# Side-chain chemistry at a helical site on a Comamonadaceae transcriptional regulator

A binder for this transcriptional regulator from Comamonadaceae faces a mixed surface, where leucines and aromatic rings lie among charged side chains and exposed backbone. It must cover the nonpolar patches while compensating any polar groups that it cuts off from water.

The target sequence, possibly a single domain, is: MANTPNPSFIKAISVFGSQAAMARAIGKPAQLINQIKQGERPMPDSWAPLIEEKTAALGSTVFCEALAPAVNWGYLRRAGQALLQRNPAPELAQPTPVGEEVRHG

The starting minibinder, 69 residues long, is: SGLTLEYVIRYLYVIAQKLVAGLSRKAAKEIFRDYEREVKEARKIKDSEEGGEKLLRAMEPIARKAHAN

This is the structural model for those sequences.
Amino acid sequence: MANTPNPSFIKAISVFGSQAAMARAIGKPAQLINQIKQGERPMPDSWAPLIEEKTAALGSTVFCEALAPAVNWGYLRRAGQALLQRNPAPELAQPTPVGEEVRHG
Amino acid sequence: SGLTLEYVIRYLYVIAQKLVAGLSRKAAKEIFRDYEREVKEARKIKDSEEGGEKLLRAMEPIARKAHAN
């Protein structure tokens, strides 16, 4: 039984350029992305923050609120912003992009 | 439905990336090692919401360490 695909998830695939590109960017199997695109299963809400970050880096942000509207993202955004405000990044002009893959369960 | 651990993990991963902006690769790797350790500890907690709260609290010393670098 197919679900209606989330239009924001479809837009995210387009921002990445392909299902394969998205799979590489967010560290998920391409088959799973295809199943979600086809409406065979819902997108796990926990995917939303990484998708938002990666699409923002590509210049066409797809937001958590659109990807997973049932989650209280406002609380998380306030908590995260407070952490960043209390602990600002160093002011040294050194680029240190960290693109390490981190597995989360 | 509250904030379950999986949502907190994924959001705080993004926050960790922002915290290490401007750090050396070595310093950034140490911060992410600390983060992964706290994720592992939070997953041991049976109640997913309690795990999420534990990870949120654990982020403060991680953030202070990143700032101190």

All structures and binding outcomes here come from computation, not experiment. The binder meets the target mainly through helices 1 and 3. Each design modifies the template, meaning the best design so far, and is compared with it. Residues belong to the binder unless labelled as the target's.

## Arg10→His

Arg10, in helix 1, rests against target Ser46 and Pro49, near the like charge of target Lys28. Histidine is predicted to be harmless, and the template stands. His10 touches only target Ser46, while Tyr11 gains a hydrogen bond to the target's Leu76 backbone. Reduced repulsion may offset reduced packing.

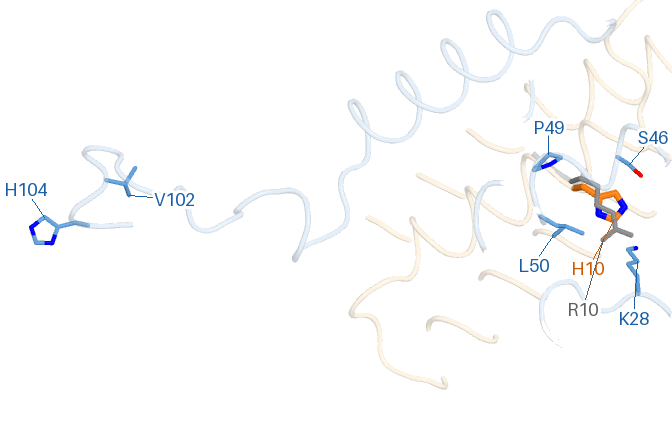
Arg10→His is shown with the old side chain gray, the new one orange, and target residues, including Lys28, Ser46 and Pro49, blue. These views use one predicted model apiece and draw its polar contacts as dashes; the text counts only contacts that most of the models share.

## Glu36→Arg and Ala63→Met

Glu36, in helix 2, has no consistent target contact, while Ala63, in helix 3, touches target Asn87. The pair is a predicted loss. No reliable binding arrangement emerges, and the two effects cannot be separated.

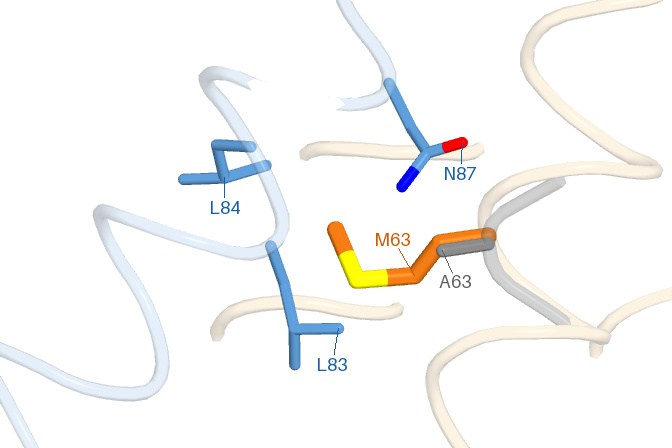
Ala63→Met is overlaid on the template's pose near target Leu83, Leu84 and Asn87.

## Ala63→Leu

Here only the alanine beside target Asn87 changes. The design is predicted to bind more weakly. Its placement is uncertain, but leucine may need more room than this position offers.

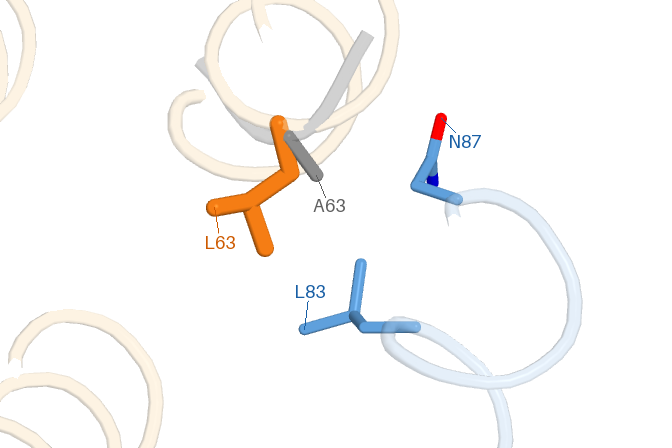
Ala63→Leu is overlaid on the template's pose beside target Leu83 and Asn87.

## Leu3→Met

Leu3, in the N-terminal loop, lies against target Asn72, Tyr75 and Leu76. With methionine, predicted affinity holds steady, and the template keeps leucine. Met3 retains target Tyr75 and Leu76, though Tyr7 loses its hydrogen bond to target Asp45. Either nonpolar side chain seems adequate.

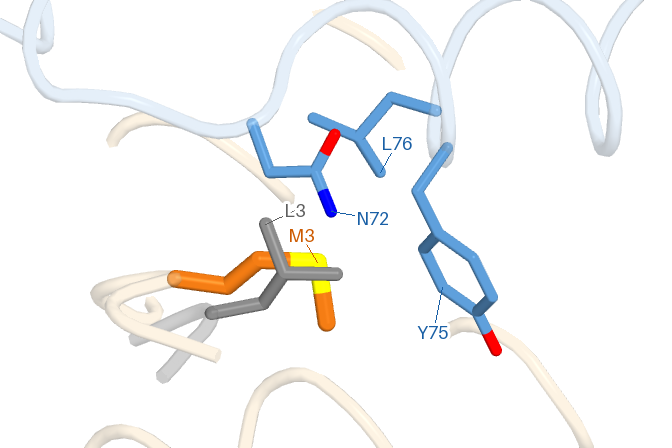
Leu3→Met appears with target Asn72, Tyr75 and Leu76.

## Ala28→Asp

Ala28 sits in helix 2 without a lasting target contact. Aspartate underperforms in silico. There is no dependable pose, so contacts cannot explain this; aspartate's low helix propensity might.

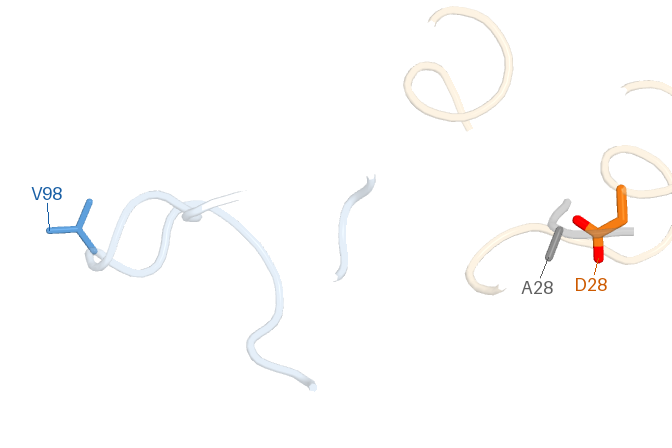
Ala28→Asp is drawn with target Val98.

## Gln17→Lys

Gln17, in helix 1, only grazes target Glu53. Lysine is predicted to be helpful and enters the template. It forms a salt bridge with that glutamate, suggesting that a long, positive side chain turns a marginal contact into a useful one.

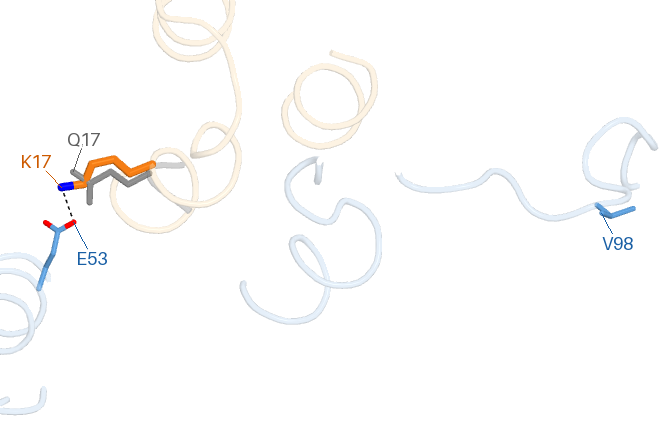
Gln17→Lys appears with target Glu53 and Val98.

## Arg10→Ser and Glu53→Phe

Arg10 now touches target Ser46 and remains near target Lys28. The binder's own Glu53, in helix 3, brushes target Tyr75. Predicted affinity rises sharply, and both substitutions carry forward.

Ser10 fits against target Ser46 and Pro49, and Phe53 against target Tyr75. Less bulk at position 10 and added nonpolar contact at 53 could each contribute. Charge relief alone seems insufficient, since histidine brings no predicted gain.

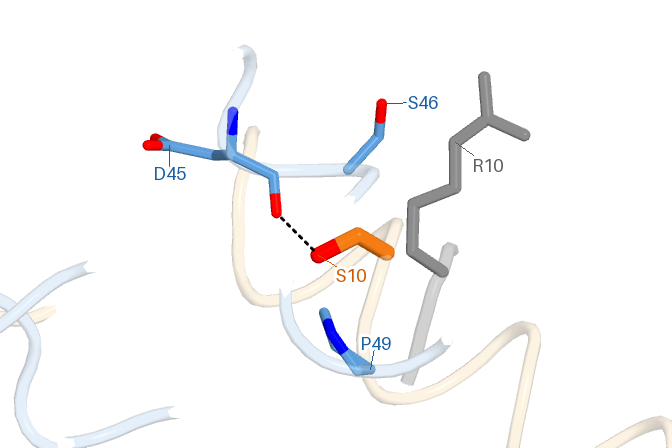
Arg10→Ser is shown beside target Asp45, Ser46 and Pro49.

## Glu60→Gly

Glu60, in helix 3, contacts target Leu83 and forms a salt bridge with target Arg86. Glycine leaves predicted binding about level and is not retained. The binder shifts: Ile15, Ala63 and His67 engage target Leu83, while contacts with target Asn87 and Pro88 lapse. This repacking may compensate for the missing salt bridge.

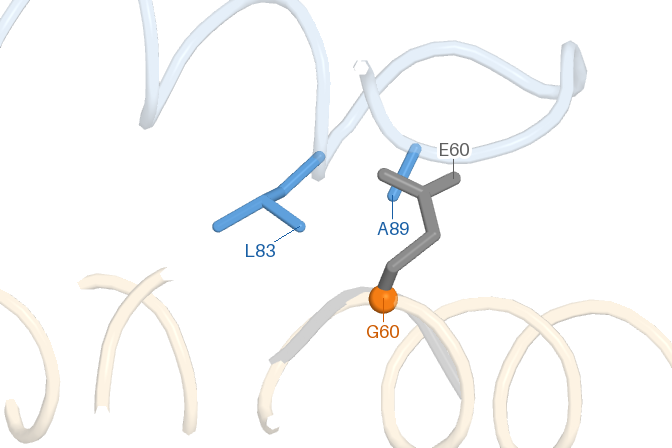
Glu60→Gly appears near target Leu83 and Ala89, with the old binder superimposed on the new pose.

## Tyr11→Leu and Ile15→Val

In helix 1, Tyr11 meets target Pro49, Leu76 and Arg77, and Ile15 covers target Gly80 and Leu84. Shrinking both brings a large predicted loss. The complex is poorly defined, perhaps because the smaller side chains underfill the centre of the interface.

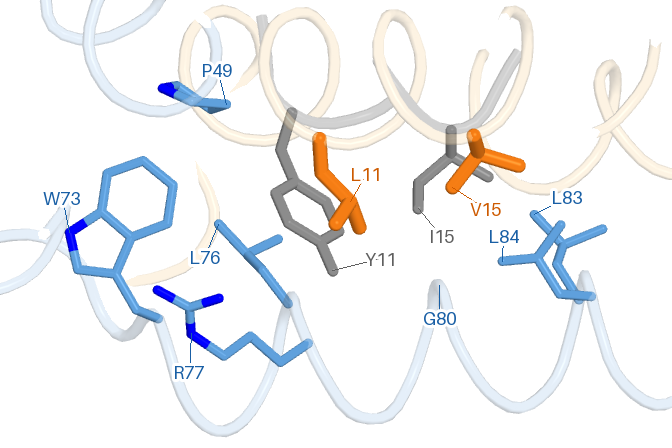
Tyr11→Leu and Ile15→Val are drawn with target Pro49, Leu76, Gly80 and Leu84.

## Glu6→Ile and Ser10→Asn

Glu6, in helix 1, lacks a steady target partner, whereas Ser10 adjoins target Ser46 and Pro49. This design is predicted to bind far more weakly. Without a trustworthy pose, crowding by asparagine and an exposed nonpolar isoleucine both remain possible causes.

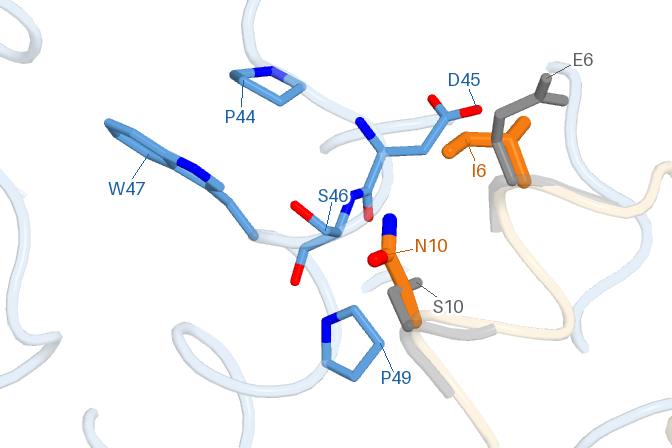
Glu6→Ile and Ser10→Asn are overlaid on the template's pose near target Asp45, Ser46 and Pro49.

## Lys18→Leu and Gly22→Phe

Lys18, in helix 1, leans on target Leu84, and Gly22, in the following loop, skims target Glu91. Predicted affinity falls steeply. No convincing complex results. Phenylalanine may distort a turn suited to glycine, but the lysine's removal could matter too.

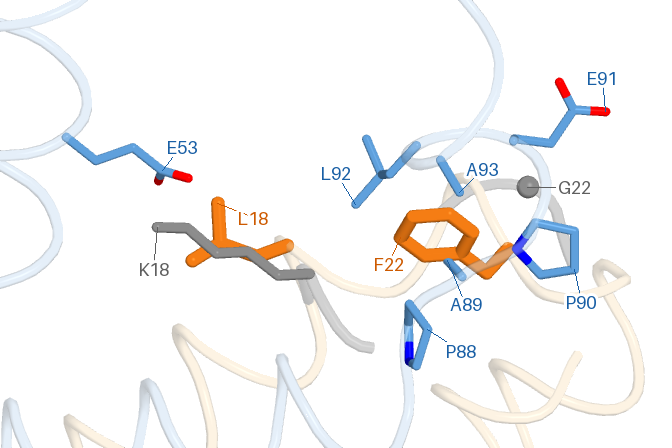
Lys18→Leu and Gly22→Phe are overlaid on the template's pose with target Glu53 and Pro88 through Ala93.

## Ala63→Gln

The alanine touching target Asn87 now takes a polar replacement. Glutamine is predicted to be very harmful. It contacts target Leu83 and hydrogen-bonds to its backbone, but the binder shifts and His67 loses target Asn87 and Pro88. As methionine and leucine also accompany predicted losses, size is the likely common problem.

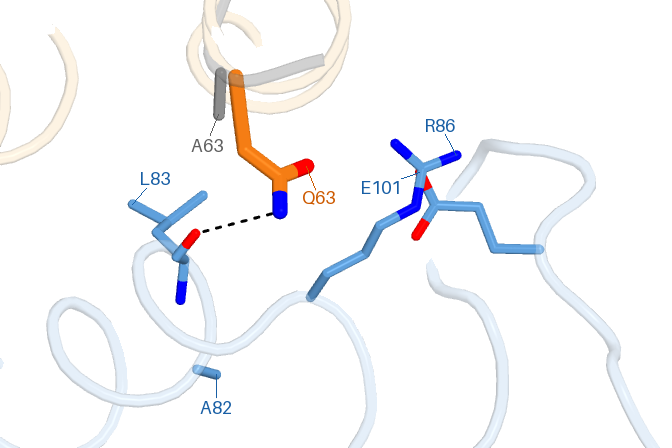
Ala63→Gln appears near target Ala82, Leu83 and Arg86, with the old binder superimposed on the new pose.

## Gly22→Lys

Gly22, which scarcely reaches target Glu91, changes alone. The design underperforms in silico. Lys22 reaches target Leu92 and the Arg64 backbone bonds to target Asn87, but Tyr11 loses target Arg77. Both designs altering this position are consistent with a loop that prefers glycine's backbone freedom.

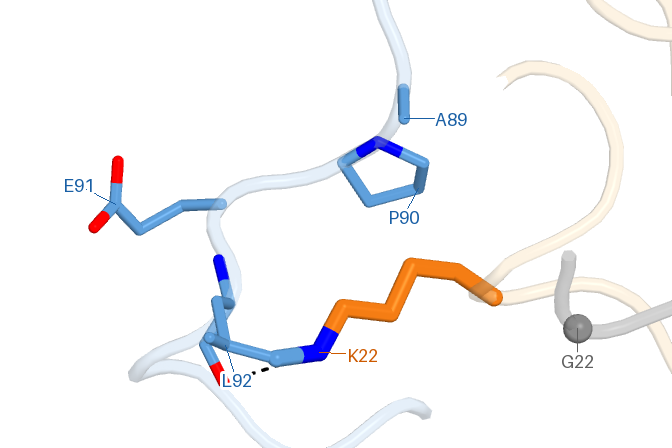
Gly22→Lys is shown with target Pro90, Glu91 and Leu92.

## Tyr7→Val

Tyr7, in helix 1, lies against target Asp45, Val71, Trp73 and Leu76. Valine gives a large predicted gain and joins the template.

Val7 nestles among target Asp45, Ser46, Val71 and Trp73, and the binder shifts. Ser1 makes a backbone-to-backbone hydrogen bond with target Asn72, Ile15 reaches target Leu83, and Leu56 meets target Leu76. Tyr11 releases target Arg77, and Glu60 loses its packing and salt bridge. Removing the bulky ring plausibly lets the helices settle into a better overall fit.

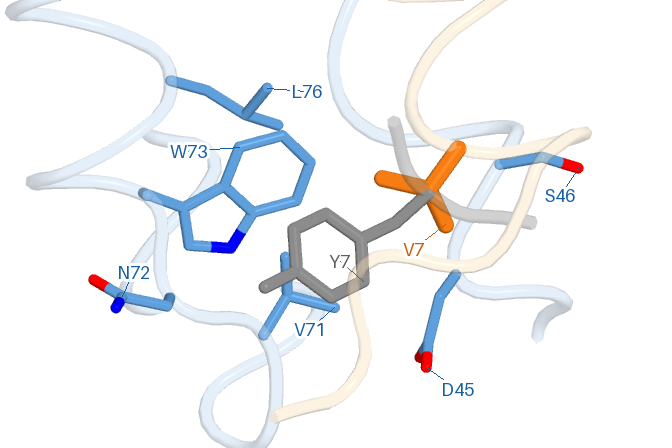
Tyr7→Val appears among target Asp45, Ser46, Val71 and Trp73.

## Tyr11→Arg

Tyr11 spans target Pro49 and Leu76 and hydrogen-bonds to the latter's backbone. With arginine, predicted affinity falls greatly. The binder adopts a different pose, with Arg11 touching target Leu83 and bonding to its backbone. The original nonpolar patch probably accommodates a charge poorly.

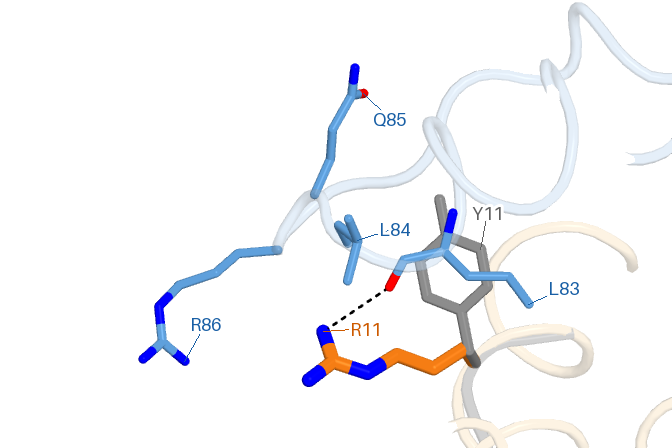
Tyr11→Arg appears near target Leu83 through Arg86, with the old binder superimposed on the new pose.

## Ser10→Pro and Tyr11→Pro

Ser10 and Tyr11 both touch target Pro49 and hydrogen-bond to the target backbone, at Ser46 and Leu76 respectively. Two prolines are predicted to be harmful. Pro11 keeps its packing partners, but Pro10 makes only glancing contact, both hydrogen bonds vanish, and Val14 loses target Pro49 and Glu53. Proline lacks a backbone NH and may also distort helix 1.

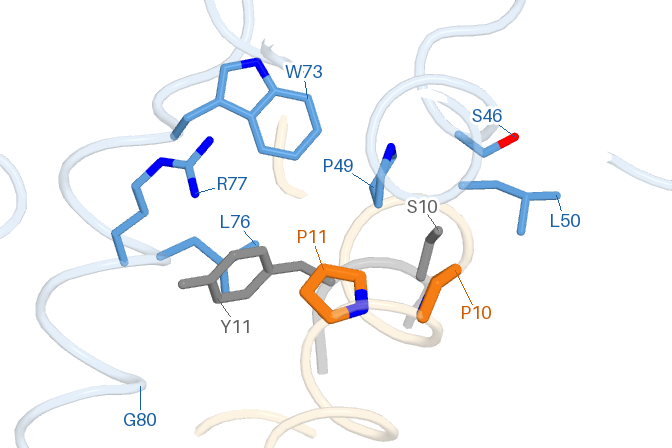
Ser10→Pro and Tyr11→Pro are drawn with target Ser46, Pro49 and Leu76.

## Phe53→Ile

Phe53, in helix 3, rests on target Tyr75. Isoleucine is predicted to be harmless, and the template stays unchanged. Ile53 hardly reaches the tyrosine, suggesting that close contact between the rings is dispensable.

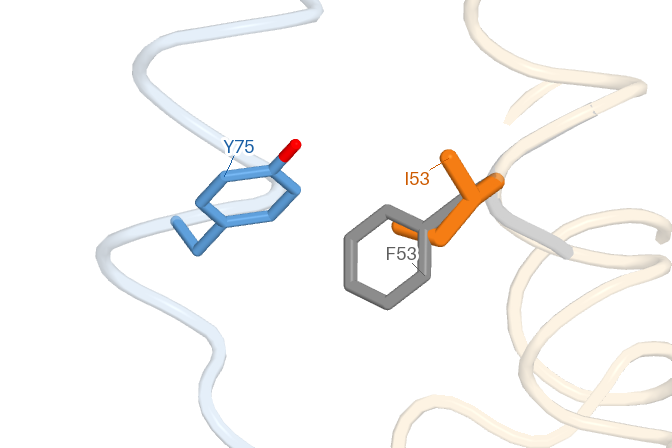
Phe53→Ile is shown beside target Tyr75.

## What this target wants from a binder

The best design combines Tyr7→Val, Arg10→Ser, Gln17→Lys and Glu53→Phe. It has a confidently modelled interface and is predicted to bind far more tightly than the start.

Its sequence is: SGLTLEVVISYLYVIAKKLVAGLSRKAAKEIFRDYEREVKEARKIKDSEEGGFKLLRAMEPIARKAHAN

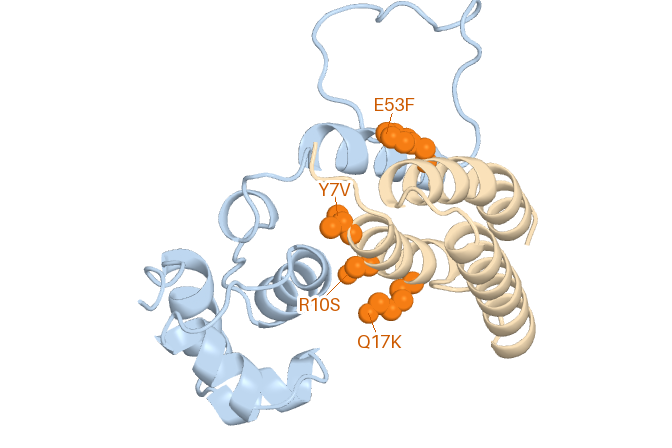
The final complex shows the target pale blue, the binder pale orange, and side chains that differ from the start as orange spheres.

The predictions favor an interface centred on helix 1. Compact Val7 sits by target Val71 and Trp73, while small, polar Ser10 and aromatic Tyr11 hydrogen-bond to the target backbone. Nonpolar Ile15 covers target Gly80, Leu83 and Leu84, and positive Lys17 pairs with target Glu53. The preferences for Ser10 and Ile15 are less certain because they rest on paired substitutions.

Around target Tyr75, positions 3 and 53 each accept more than one nonpolar side chain, and the salt bridge from Glu60 appears optional. The predictions favor keeping Ala63 small and Gly22 flexible, and avoiding aspartate at 28, arginine at 11, paired prolines in helix 1, and the joint shrinking of positions 11 and 15.